# Substitutions in a minibinder against a bacterial archease domain

The starting design is a 93-residue minibinder that lays its first helix across a bacterial archease domain-containing protein, with the following loop adding contacts alongside. Any effect on binding described here, like the structures themselves, comes from a prediction model and not from a lab experiment.

Target: MKRYRVFDHTADLGIEVFGKTQADLFSRAALALFDLLVEGVDAQTTASTEARKLVIDGADSADLFVNFLREILYLFNGEGFLLTECRIAQIAERRLRADIRGRRYDARKDRVKTEIKAVTYHQAAVVQTARGWQGRVVFDV

Starting design: DRPRRRLRFLIEQQFSSLRIAFRKGGVSPRDGQPSPYFPKPIQDLFRKVARELVEIRREVPDPREFDEILDEAKEEMLEALDAYLEEERRRRR

A model of the two together, with the target as the first chain:
Amino acid sequence: MKRYRVFDHTADLGIEVFGKTQADLFSRAALALFDLLVEGVDAQTTASTEARKLVIDGADSADLFVNFLREILYLFNGEGFLLTECRIAQIAERRLRADIRGRRYDARKDRVKTEIKAVTYHQAAVVQTARGWQGRVVFDV
Amino acid sequence: DRPRRRLRFLIEQQFSSLRIAFRKGGVSPRDGQPSPYFPKPIQDLFRKVARELVEIRREVPDPREFDEILDEAKEEMLEALDAYLEEERRRRR
């Protein structure tokens, strides 16, 4: 079941993501990014994975969100790391710590669904509501 | 070299963000803010370049011509990063 909505169809790709907590929002956003990037990632999660720890800084919650997603995107684009699990261990307005797991991208078995060039600041937002947390971000595709 | 590769990726992110802002007609203060992970001289250069691009946009209405200028500015940033990293390597010798 998807926990995000796609918007903005004019050469860009935007998503809105929802979580009960800020940590839940960020972890769901990271997984949503990979759902956009690669076909069938979850079906291959029983393969050997590796764990990593991230520390991300930002000037505010929206900047933190963009910086976090940029690091996640870098792991795929720069290192071939396919994110399979993401747990936000600690999160505040200007810093988060995450425990992630992923596996190696294999061009013979994995298919890229969407080429995402960048995570942009356009319409980037992280908002606390009465029912939880909502995040919004636009990618350059 | 992982640190260099990551910093070059971040420059690409920053410039793609600027490109989208110019395309949508709204460069915000956040679009002109460099990544906190850049070395200080690279942060300062990005701020300067971003301000200059805003001024140049007003004089270059053709989007393809402006995209070329934006790409040249990105290459300037990448060259400055490489020079910074080479100087840091020399200091460690």

Early in that helix, binder R6 and F9 meet the target helix carrying R70, E71, L73 and Y74. Binder Q13, S16, S17 and I20 follow the target strands around K117 to T120 and D140, and K24 reaches target D8 and D12. From the loop, binder R30 pairs with target D60, and Y37 hydrogen bonds to the target backbone at D57.

Each variant is compared with the working design, the best so far. Substitutions always refer to the binder.

## F9Y and R30M

With F9Y and R30M, the variant ranks far lower. Y9 gains a hydrogen bond to target N77 but gives up the phenylalanine's contacts with R70 and L73. M30 rests against target A62, D63 and Y121 but has no charge to pair with D60. Either loss could matter.

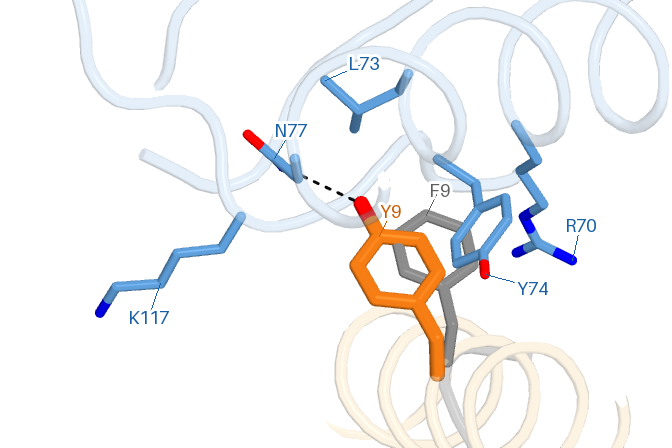
F9Y beside target R70, L73, Y74 and N77, with the old side chain gray, the new one orange and target residues blue. These views use one predicted model apiece and draw its polar contacts as dashes; the text follows the consensus of the predictions, so the two can differ.

## R2Q, F9Q, R23Y and D31Y

Combining R2Q, F9Q, R23Y and D31Y ranks far lower, and the model cannot place the binder reliably. Positions 23 and 31 only grazed the target, so replacing the well-packed F9 ring with a polar amide is a plausible, unproven cause.

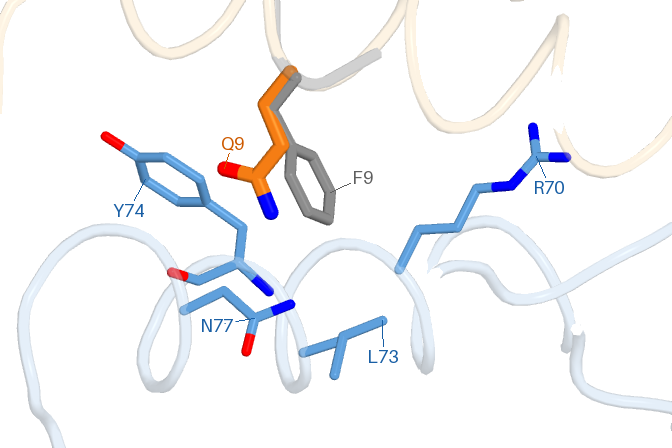
F9Q laid onto the earlier design's pose, with target R70, L73, Y74 and N77.

## R2Q, R5D, R23M and Y37W

The set R2Q, R5D, R23M and Y37W ranks lower. Q2 reduces a salt bridge with target E79 to a hydrogen bond, D5 largely lets go of target Y74, and M23 stays marginal. W37 lacks tyrosine's hydroxyl and loses the bond to the target D57 backbone.

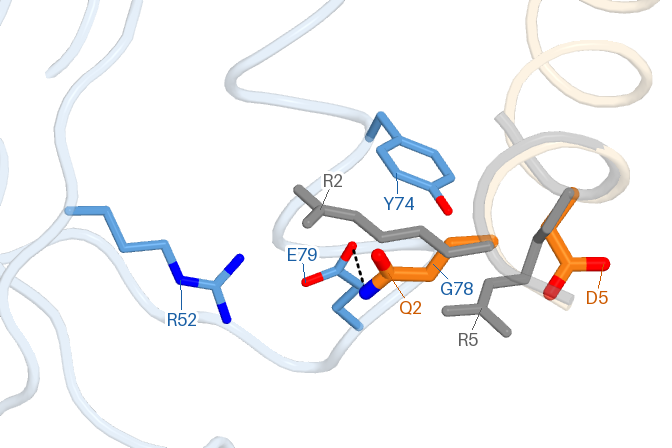
R2Q and R5D near target R52, Y74, G78 and E79.

## R30Y and P36N

Together, R30Y and P36N rank higher and give the new working design. Y30 swaps the salt bridge with target D60 for a hydrogen bond and lies against D60, D63 and Y121. That broader contact may help, but N36, though it makes no lasting target contact, could also affect the loop's shape.

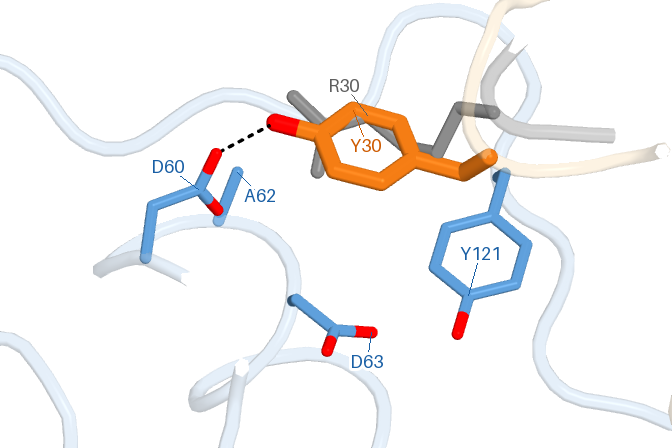
R30Y with target D60, A62, D63 and Y121.

## K24L and Y30N

Adding K24L and Y30N ranks far lower. L24 still touches target H122 but cannot form lysine's salt bridges with D8 and D12. The short N30 keeps only target Y121, losing D60 and D63. Both substitutions thus abandon acidic partners.

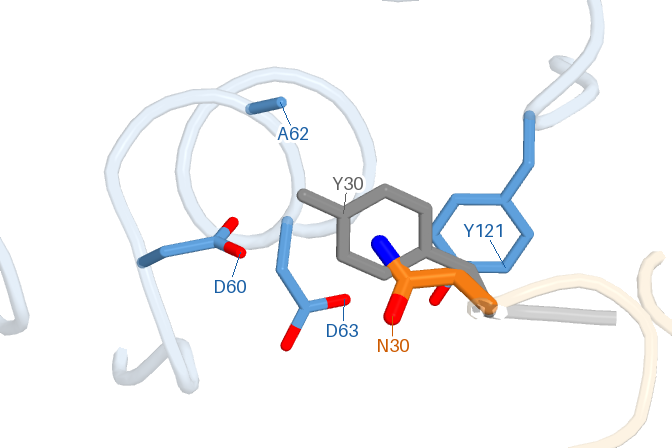
Y30N with target D60, A62, D63 and Y121.

## R5A and Q13E

R5A with Q13E comes out ranked far lower. A5 loses a hydrogen bond to the target G78 backbone. E13 gains a salt bridge with target R70 and keeps the V119 backbone bond, but loses the one to K117. Glutamine can both donate and accept hydrogen bonds, while glutamate's carboxylate only accepts, which may suit this strand edge poorly.

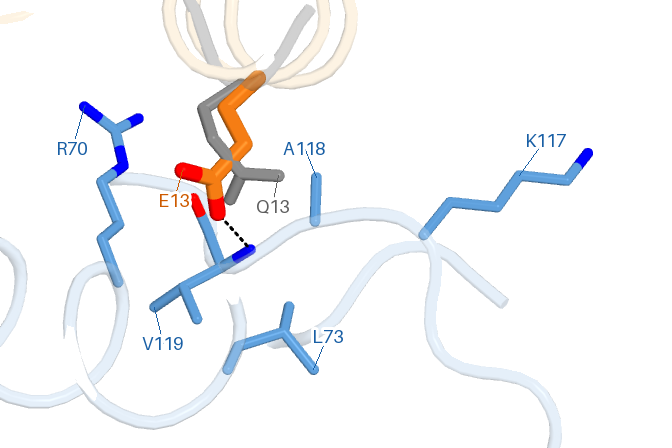
Q13E among target R70, L73, K117, A118 and V119.

## R6N

On its own, R6N ranks far lower. N6 stays against target Y74 and adds a hydrogen bond involving backbone, but the salt bridge to E71 is gone. The binder shifts, its R5 takes over target E71, and its F9 slides from target R70 and L73 toward N77. The long, charged R6 apparently helps hold the helix in register.

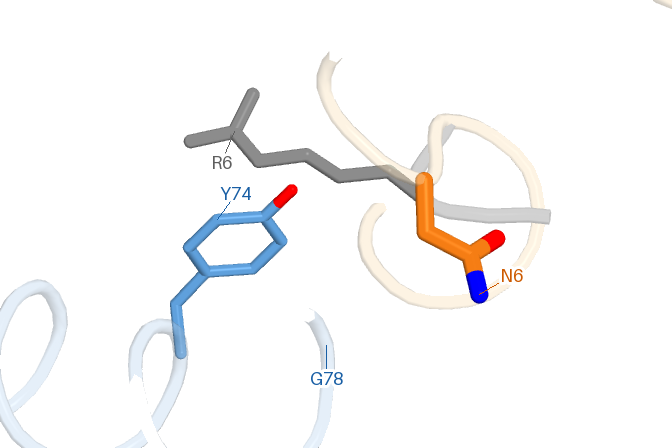
R6N near target Y74 and G78, with the old binder laid onto the new pose.

## R5S, R6G, Q14S and Y37E

A variant carrying R5S, R6G, Q14S and Y37E ranks far lower, with no dependable docked position. It removes the arginine that paired with target E71 and the tyrosine that bonded to the D57 backbone. Glycine may also loosen the helix.

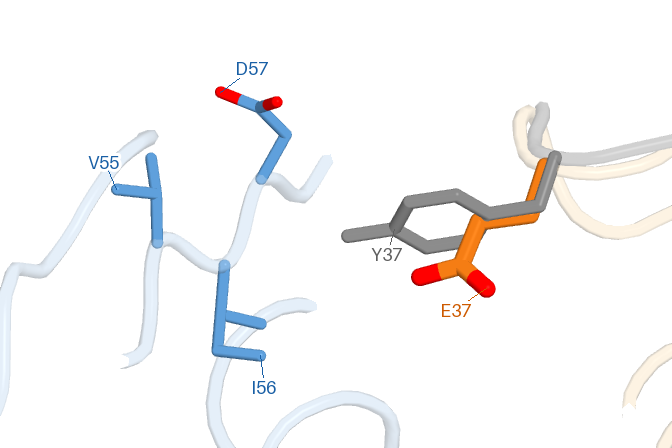
Y37E laid onto the earlier design's pose, beside target V55, I56 and D57.

## N36I

N36I ranks higher and is carried forward. Where asparagine made no lasting contact, isoleucine settles against target D57 and G58. Binder Y37 now also meets target N67, and binder Q14 engages target R70 and Y121. The branched, nonpolar side chain probably helps seat the loop.

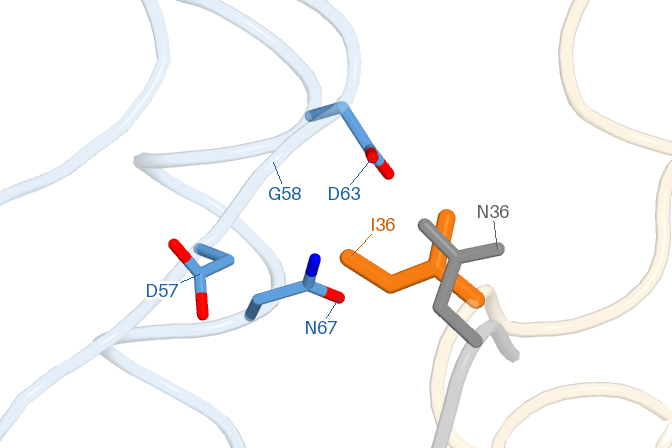
N36I with target D57, G58, D63 and N67.

## F9M and S17D

Pairing F9M with S17D ranks far lower. The flexible M9 leaves target R70 and L73 for N77 and G78, while keeping Y74. D17 retains the bond to the target Y121 backbone, but binder Q13 loses its hydrogen bonds with target R70 and K117, suggesting a less well-seated helix.

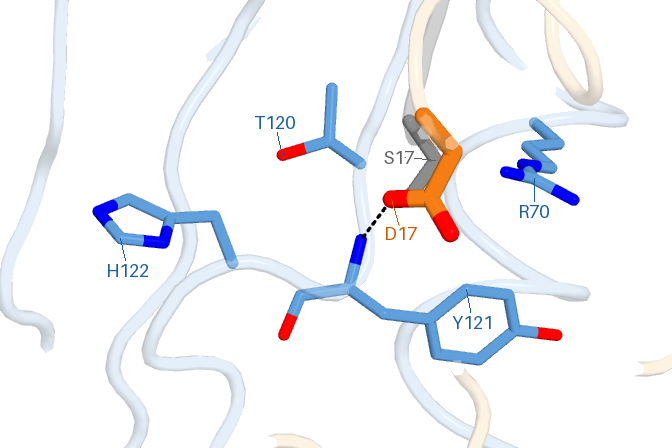
S17D with target R70, T120, Y121 and H122.

## F9R, S16T, I20L and Y37I

With F9R, S16T, I20L and Y37I, the design ranks far lower and its placement is uncertain. R9 would bring positive charge beside target R70, and I37 has no hydroxyl to offer the D57 backbone. The milder changes near target D140 cannot be judged separately.

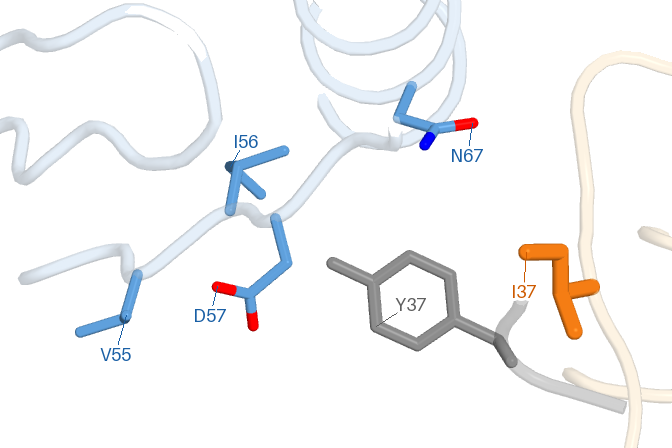
Y37I laid onto the earlier design's pose, near target V55, I56, D57 and N67.

## I20V

I20V ranks about the same, so isoleucine stays. Valine keeps the contacts with target H122 and D140 and also meets T120. A slightly smaller branched side chain seems to serve equally well.

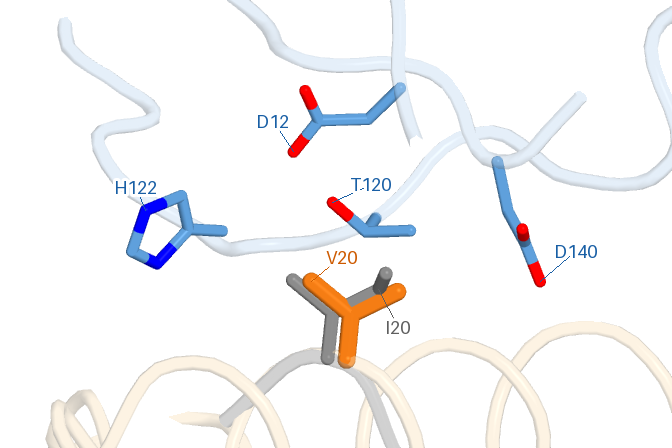
I20V with target D12, T120, H122 and D140.

## R5S

R5S leaves the ranking essentially unchanged and is not kept. R5 only brushes target Y74 in the working design, and the hydrogen bond serine makes to it brings no evident benefit.

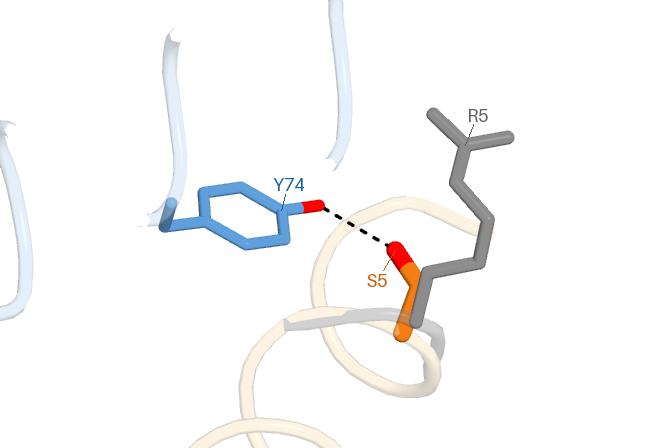
R5S next to target Y74.

## Q14D, S17T, Y30R and K74R

The combination of Q14D, S17T, Y30R and K74R ranks higher and becomes the working design. D14 turns a hydrogen bond with target R70 into a salt bridge. T17 keeps the target Y121 backbone bond and, with its extra methyl, lies against both T120 and Y121. R30 restores the salt bridge to target D60, while binder R74, in the third helix, stays off the interface.

Binder D31 also picks up target H122. Better charge pairing and closer packing are both plausible reasons, but no single substitution can be credited.

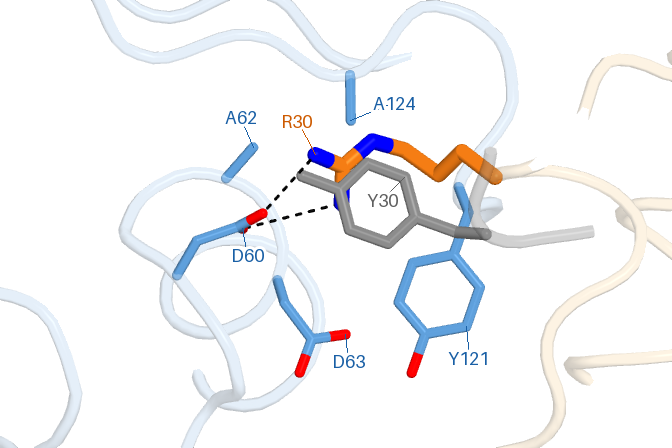
Y30R with target D60, A62, D63, Y121 and A124.

## R5E

Reversing a charge with R5E ranks about level, and arginine is retained. Both side chains merely skim target Y74. Together with the serine variant, this suggests that position 5 contributes little, and that Q13E was the likelier problem when paired with R5A.

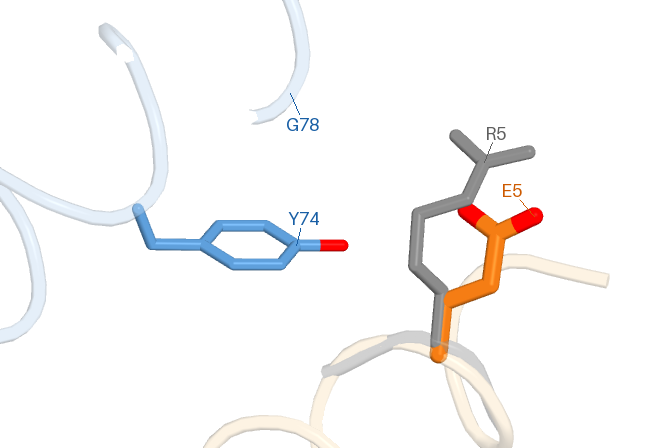
R5E near target Y74 and G78.

## S16Y, I20F, A21G and Y37R

S16Y, I20F, A21G and Y37R together rank far lower. Y16 and F20 both leave target D140, reaching K117 and V138 respectively, and binder T17 loses its bond to the target Y121 backbone. The rings may be too bulky here. G21 drops a faint contact with target H122, and R37 trades target D57 and N67 for a salt bridge with E71.

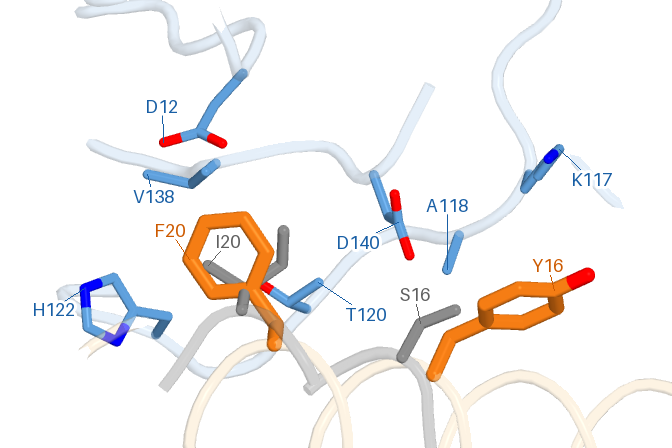
I20F and S16Y among target D12, K117, A118, T120, H122, V138 and D140.

## F9Y, S16L, K24Q and R30H

The variant with F9Y, S16L, K24Q and R30H ranks far lower. Y9 hydrogen bonds to the target helix backbone but loses L73, and L16 cannot keep serine's bond to target D140. Q24 bonds to target H122 in place of the D12 salt bridge, and H30 no longer holds target D60. The cost may be spread over these losses.

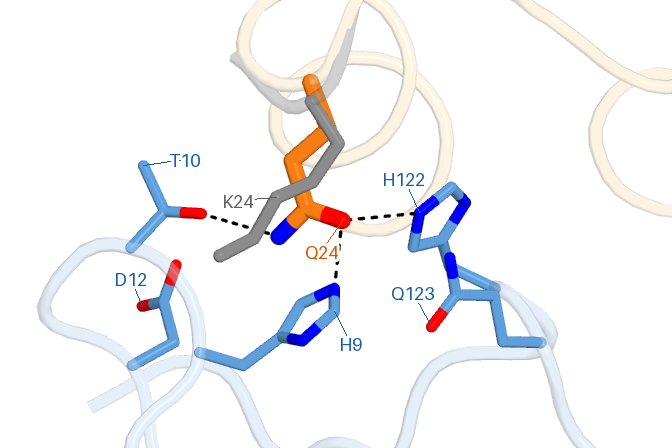
K24Q with target H9, T10, D12, H122 and Q123.

## R6Y and T17D

R6Y plus T17D ranks lower. Y6 stays against target Y74 but offers E71 a hydrogen bond instead of a salt bridge. D17 keeps threonine's contacts, so these do not reveal any cost at that position, although binder D31 lets go of target H122.

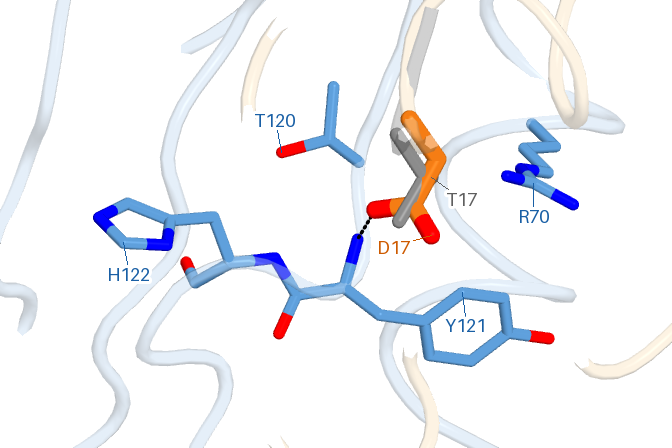
T17D with target R70, T120, Y121 and H122.

## What the predictions favor against this target

The best design overall comes from the Q14D, S17T, Y30R and K74R variant. It ranks far higher than the start, and its interface is predicted with confidence. The net changes are Q14D, S17T, P36I and K74R, with position 30 back at arginine.

Final design: DRPRRRLRFLIEQDFSTLRIAFRKGGVSPRDGQPSIYFPKPIQDLFRKVARELVEIRREVPDPREFDEILDEAREEMLEALDAYLEEERRRRR

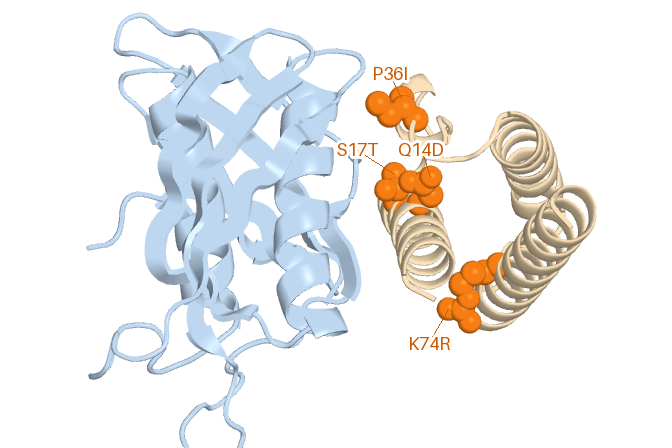
The final complex, with the target pale blue, the binder pale orange and side chains that differ from the start as orange spheres.

Against the target helix, the predictions favor arginine at binder position 6 for E71, phenylalanine at 9 for R70, L73 and Y74, and aspartate at 14 opposite R70. Along the target strands, they favor a neutral amide at binder position 13 for the K117 and V119 backbone, small hydroxyl-bearing residues at 16 and 17 for D140 and Y121, and isoleucine or valine at 20. Lysine at 24 complements target D12.

In the binder loop, position 30 does best with a side chain that reaches target D60 and lies against Y121, as arginine and tyrosine do. Binder D31 holds target H122, while isoleucine at 36 and tyrosine at 37 cover the target around D57. Binder position 5 tolerates quite different side chains.

The models argue against replacing F9 or Y37, shortening R6, removing the charge at 24, or putting bulky rings at 16 and 20 or acids at 13 and 17. The benefit of I36 and the cost of R6N were seen in isolation, whereas most other preferences are inferred from combined substitutions and are less certain.